The binder covers a largely hydrophobic set of strands, and the more polar loops around them, on the tRNA-binding domain of methionine--tRNA ligase from Bdellovibrio bacteriovorus. It is an 85-residue minibinder that meets this surface with a helix, a sheet and its N-terminal loop.

Target sequence: DFDKVDLRIGQVIEAEEIKEADKLLRLKIDIGEGQIRQIISGIKAAYKPEQLVGRKVLVCVNLKPRKMKFGMSEGMVLAAGTGGSDLFVLSADDGAQVGQRVK

Starting binder: MKVDLAKGISERDIIDAVQAALDYLDAHPELVLLSVFLSVEDGEPYAYPRFYRDADDVDVQVRMKFGRGPDGRLVLLSQKEEESR

The two are predicted to dock like this:
């Protein structure tokens, strides 16, 4: 059970709106060791791209990629809240190490 | 690293909640998991996985309520697809 979910600290290096989708952002996240993941996330109601770039966030990295019409999503960003605009991306301090596994 | 949700949510609880979302995803191969939202409501842990169904361009959010088993681990008590908002 322990090893099924792999949560890491990732750093958002790019963020952009997906114009044809009301709720989605496209993110590029450095998850350590030079690995950059494209992640499509449903946080547009709460975040503009400029609020995310540079931020260290909690990412599930062992998701099987699934293709969407907007591209591949290769992981998932975690947040607190209940959805819509009631969400707060789970973040780490600037001193946290990119790629560090949570537990 | 500590998560600042509320008292009573641990890193292990986050892992258990994400696992429940993944189990739902495994049972619904037409969905893509976009996010998992975590909440404590009236002292009880909840998760809100949000999915996308590409075939008809629909967001699907599920509300998952948890309790705790004898070992302290989260136990999924109920789940319900939420209406669109």

All structures and binding outcomes here come from computation, not measurement. Each mutant is compared with the parent, the best design so far. Mutated residues belong to the binder, and the residues they contact belong to the target.

## p.Ser35Ile

Ser35, in the binder's first strand, hydrogen-bonds to target Ser41 and the Gly42 backbone. Upon p.Ser35Ile, the complex is predicted to form about as readily. Isoleucine gives up both bonds but rests against Val77 and Ala79, so nonpolar contact may offset the loss. The parent stays.

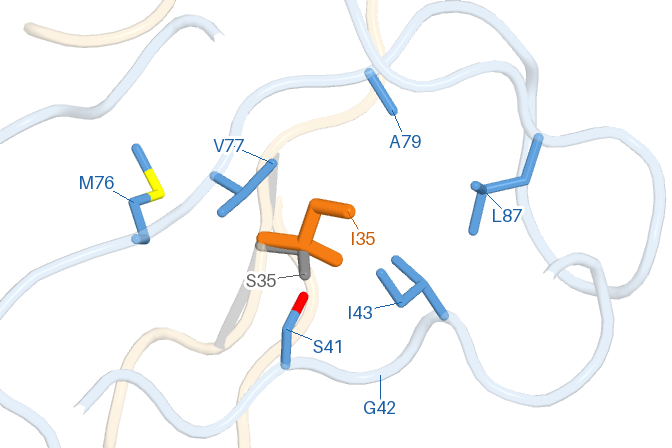
p.Ser35Ile, with the old side chain gray, the new one orange, and target residues including Ser41, Val77 and Ala79 blue. Each close-up shows one of several predicted models, with close polar atoms joined by dashes; the text follows the consensus of the predictions, so the two can differ.

## p.Ser35Asp

The same serine, bonded to Ser41 and Gly42, becomes aspartate. Introducing p.Ser35Asp greatly increases predicted affinity. Aspartate keeps both hydrogen bonds and also presses against Ser41; its longer polar side chain may reach these partners with better geometry. This mutant becomes the parent.

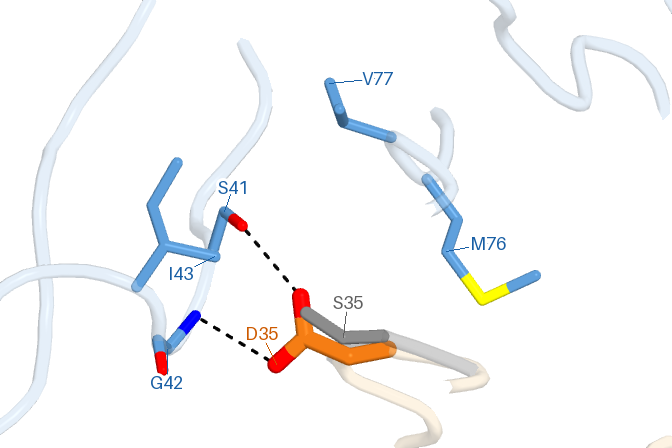
p.Ser35Asp beside target Ser41, Gly42 and Ile43.

## p.Pro29Arg and p.Asp54Ile

Both positions lie in loops: Pro29 has no lasting target contact, while Asp54 touches Met68 and Lys69 and bonds to the latter's backbone. With p.Pro29Arg and p.Asp54Ile, the modelled hold on the target is essentially unchanged. Arg29 finds no regular partner and Ile54 only grazes Lys67, suggesting that the Asp54 contacts are dispensable. Neither mutation is kept.

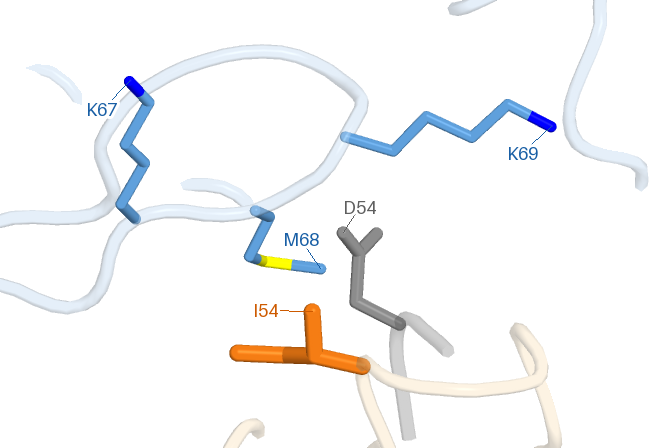
p.Asp54Ile beside target Lys67, Met68 and Lys69.

## p.Gln19Trp

Gln19, on the binder's helix, brushes target Lys4 and Val5. p.Gln19Trp is predicted to be binding-neutral. Tryptophan sits more fully against both, but binder Ile14, Ile15 and Val18 each lose a hydrophobic contact, which may cancel the benefit. The parent stays.

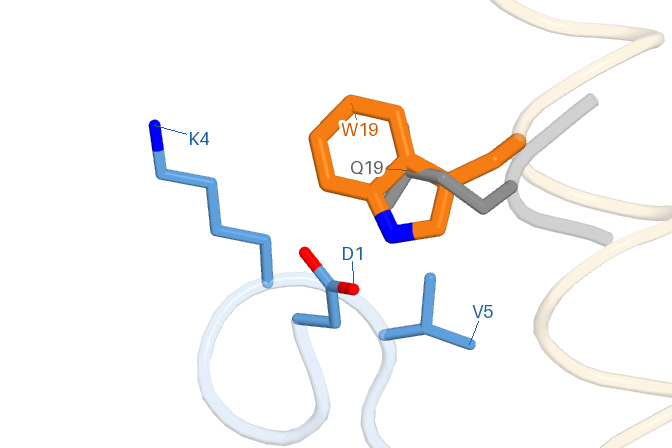
p.Gln19Trp near target Asp1, Lys4 and Val5.

## p.Asp35Asn and p.Tyr48Phe

Asp35 bonds to Ser41 and Gly42, and Tyr48, in the second strand, leans on Thr82. With p.Asp35Asn and p.Tyr48Phe, the binder is expected to grip about the same. Asparagine retains both bonds and adds one to the Val77 backbone, while phenylalanine still meets Thr82. Neither the charge nor the tyrosine hydroxyl seems essential, though the two mutations could mask each other. Neither is kept.

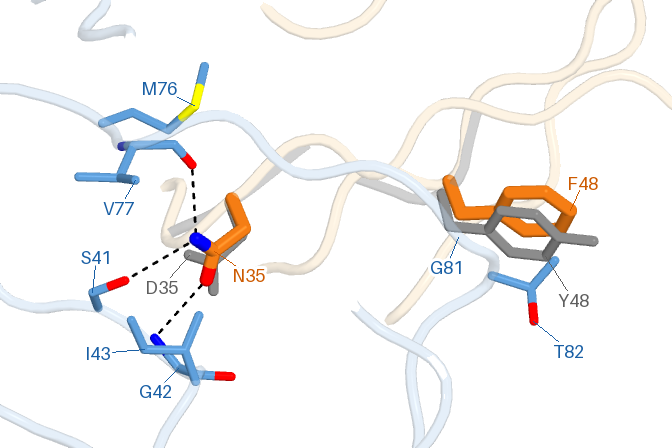
p.Asp35Asn and p.Tyr48Phe with target Ser41, Gly42, Val77 and Thr82.

## p.Asp35Ala

Asp35, the partner of Ser41 and Gly42, becomes alanine. Upon p.Asp35Ala, the complex is predicted to form less readily. The methyl group only skims Ser41, Met76 and Val77, so the likely cause is the loss of hydrogen bonds with little packing in return. Asp35 stays.

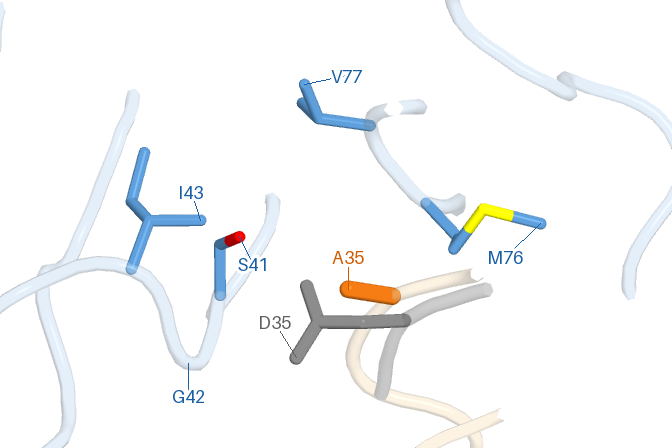
p.Asp35Ala beside target Ser41, Met76 and Val77.

## p.Ile15Arg and p.Asp59Val

Helix residue Ile15 lies against Phe2, Val5 and Leu7, and Asp59, in the third strand, forms a salt bridge with Lys23. Introducing p.Ile15Arg and p.Asp59Val leaves computed affinity about the same. Arginine still covers Val5 and Leu7 and bonds to the Val5 and Val102 backbones, while valine rests on Lys23. Both may be even trades, and neither is carried forward.

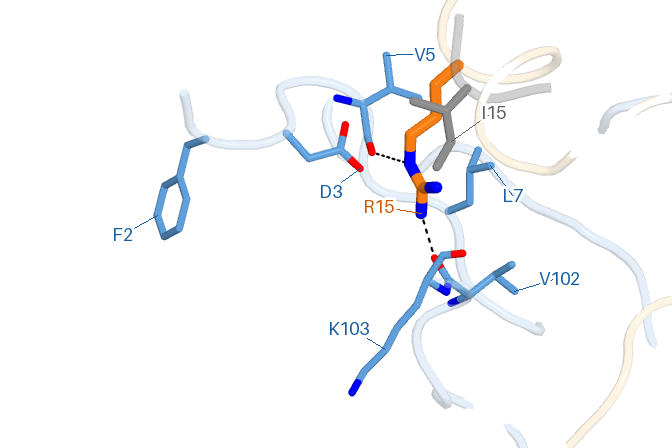
p.Ile15Arg among target Phe2, Val5, Leu7 and Val102.

## p.Asp35His

Histidine takes the place of Asp35 next to Ser41 and Gly42. With p.Asp35His, the predicted hold on the target loosens. The ring lies against Gly42 and Ile43 but makes neither hydrogen bond, suggesting that a polar group must also have a suitable shape. The parent stays.

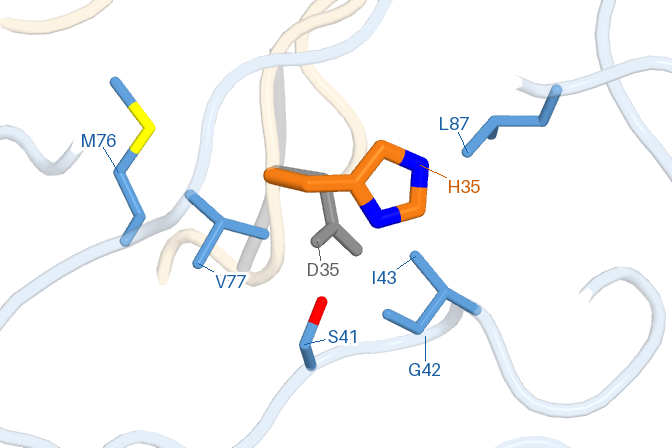
p.Asp35His beside target Ser41, Gly42 and Ile43.

## p.Arg12Gln

Arg12, on the helix, contacts target Phe2. In the model, p.Arg12Gln is binding-neutral. Glutamine leaves Phe2 and just reaches Lys103, so the arginine's contact probably contributes little. The mutation is not kept.

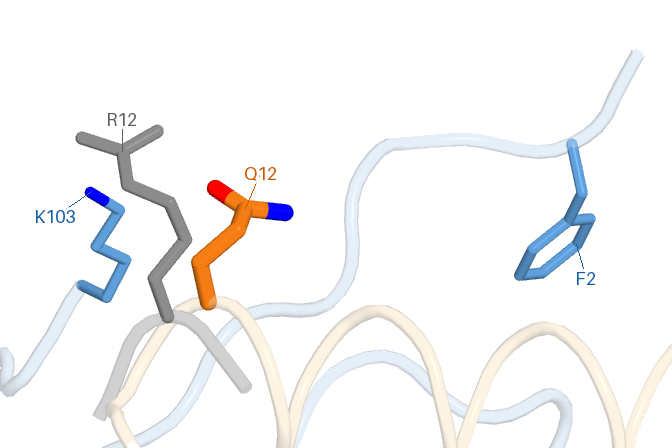
p.Arg12Gln with target Phe2 and Lys103.

## p.Ile15Trp and p.Asp54Glu

Ile15 touches Phe2, Val5 and Leu7, and Asp54 touches Met68 and Lys69. With p.Ile15Trp and p.Asp54Glu, the binder is predicted to grip about as well. Tryptophan spreads from Phe2 to Val5 and bonds to the Asp3 backbone, while glutamate reproduces the aspartate's contacts. The target's N-terminal segment seems to accommodate varied large side chains. The parent stays.

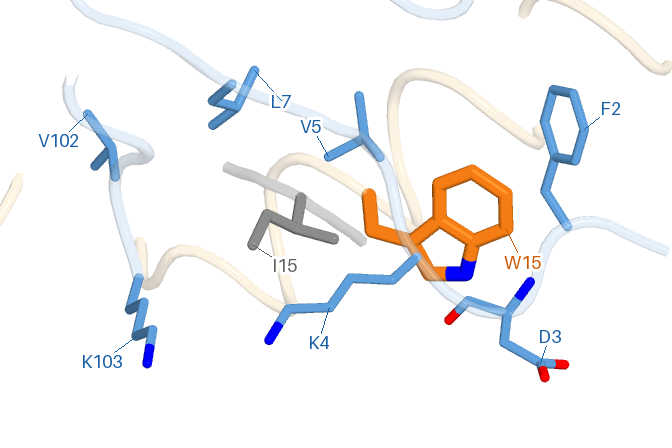
p.Ile15Trp along target Phe2, Asp3, Lys4 and Val5.

## p.Val3Leu and p.Ala6Pro

In the binder's N-terminal loop, Val3 meets Leu90 and Ala6 has no consistent partner. Together, p.Val3Leu and p.Ala6Pro are a predicted gain for binding. Leucine reaches Ala92 and Val102, proline settles on Ala80, and binder Lys2 gains a backbone hydrogen bond with target Asp93. Fuller packing and a stiffer loop may both help, but their contributions cannot be separated. This mutant becomes the parent.

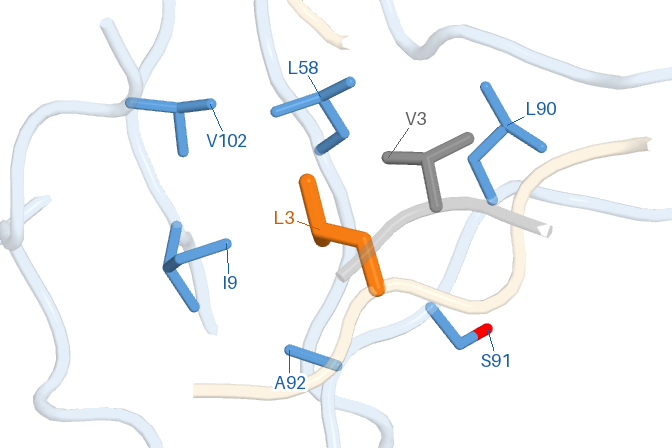
p.Val3Leu among target Leu90, Ala92 and Val102.

## p.Glu11Val

Glu11, on the helix, lies against target Val102. Introducing p.Glu11Val increases predicted affinity. Valine touches both Val102 and Lys103, although binder Leu3 loses its Val102 contact. A compact nonpolar group is probably easier to bury here than a carboxylate. This mutant becomes the parent.

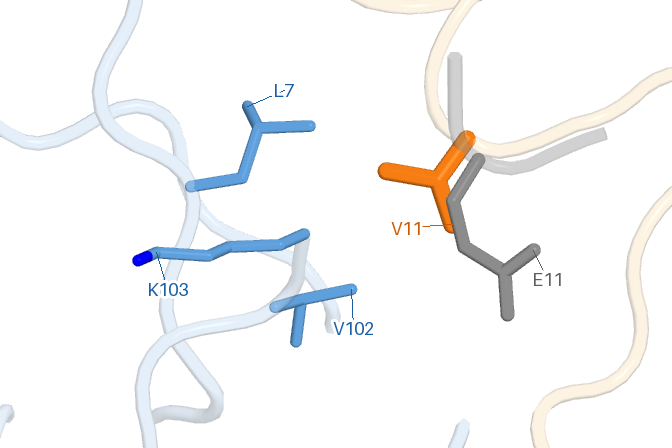
p.Glu11Val near target Leu7, Val102 and Lys103.

## p.Leu3Asn and p.Tyr48Gln

Leu3 now sits against Leu58, Ser91 and Ala92, and Tyr48 against Thr82. With p.Leu3Asn and p.Tyr48Gln, the modelled hold loosens sharply. Asparagine moves to Val89 and bonds to its backbone, glutamine scarcely reaches Thr82, and binder Met1 loses target Ile9, Ala96 and Gln100. A polar residue may dislodge the loop from its hydrophobic patch, though removing the ring at 48 could also matter. The parent stays.

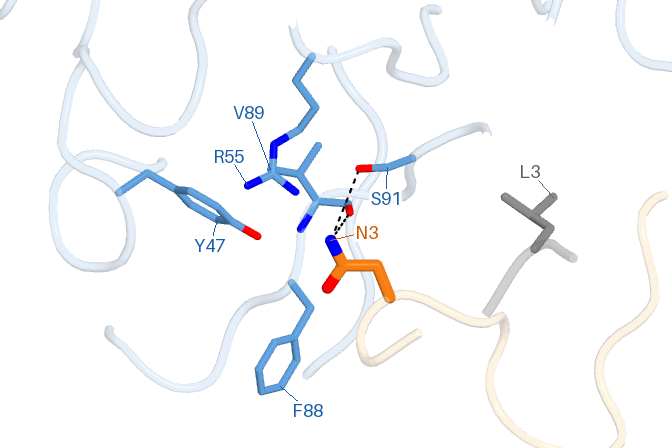
p.Leu3Asn near target Phe88, Val89 and Ser91, with the old binder laid onto the new pose.

## p.Phe37Asp

Phe37, in the first strand, covers Ala79, Gly83 and Leu87. p.Phe37Asp is computed to be binding-neutral. Aspartate still meets Ala79 and Leu87, and binder Arg50 also reaches Leu87, perhaps making up for the missing ring. Phe37 is retained.

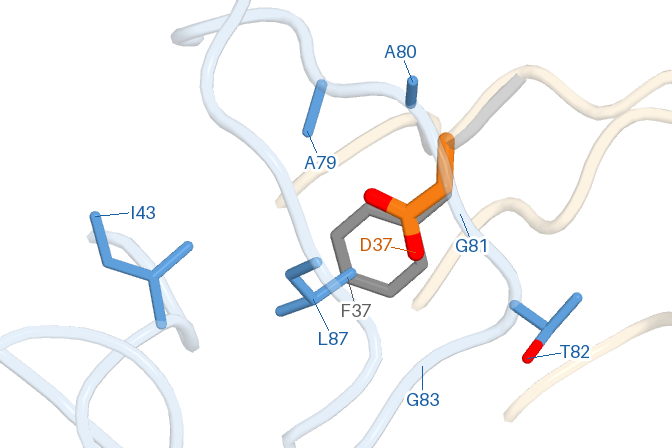
p.Phe37Asp beside target Ala79, Gly83 and Leu87.

## p.Ile14Met and p.Tyr48Leu

Helix residue Ile14 contacts Leu7 and Leu78, and Tyr48 contacts Thr82. With p.Ile14Met and p.Tyr48Leu, the binder is expected to grip worse. Methionine adds Leu58 to those partners, but Leu48 makes no lasting contact, and binder Val11 and Ile15 lose target Val102 and Leu7, respectively. The missing ring, a nudged helix or both could be responsible. Neither mutation is kept.

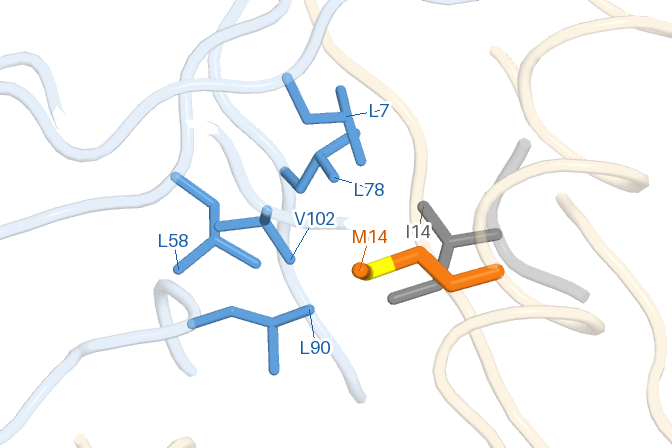
p.Ile14Met among target Leu7, Leu58 and Leu78.

## p.Asp35Val

Asp35 still bonds to Ser41 and Gly42 in this parent. Upon p.Asp35Val, the complex is predicted to form less readily. Valine makes only glancing contacts with these and nearby residues, apparently too little to replace the hydrogen bonds. Asp35 stays.

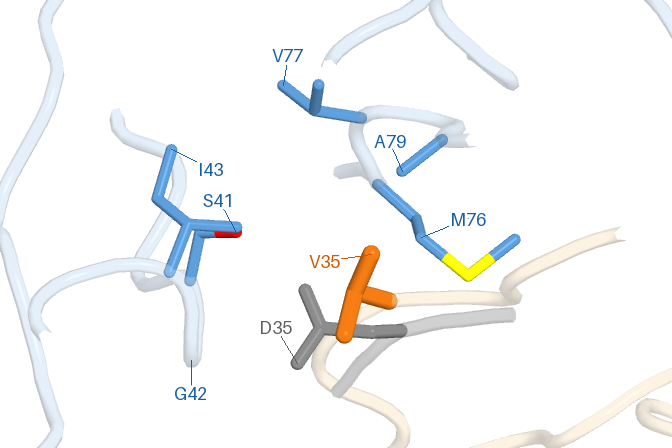
p.Asp35Val beside target Ser41, Gly42, Val77 and Ala79.

## What the predictions favor

The best design carries p.Val3Leu, p.Ala6Pro, p.Glu11Val and p.Ser35Asp. It is predicted to bind far better than the starting binder, with a confidently modelled interface.

Final binder: MKLDLPKGISVRDIIDAVQAALDYLDAHPELVLLDVFLSVEDGEPYAYPRFYRDADDVDVQVRMKFGRGPDGRLVLLSQKEEESR

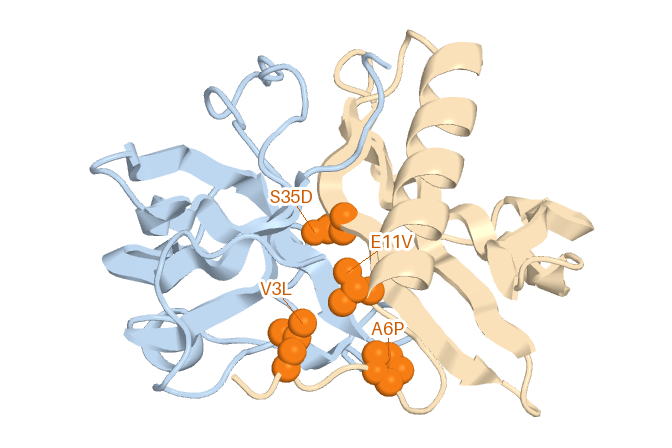
The final complex, with the target pale blue, the binder pale orange and side chains that differ from the start as orange spheres.

The binder's first strand pairs with the target backbone at Ala79 and Gly81. At position 35 of that strand, the predictions favor aspartate, or possibly asparagine, bonded to target Ser41 and Gly42. Serine, alanine, valine, histidine and, by indirect comparison, isoleucine do less well.

They also favor nonpolar residues facing the target's C-terminal region: valine at binder position 11, and leucine at 3 together with proline at 6. An aromatic ring at 48 preserves the contact with target Thr82. Binder positions 12, 15, 19, 29, 37, 54 and 59 tolerate the substitutions tried, without predicted gain. The changes to avoid are removing the hydrogen bonds at 35 and, on the evidence of paired mutations only, making position 3 polar or losing the ring at 48.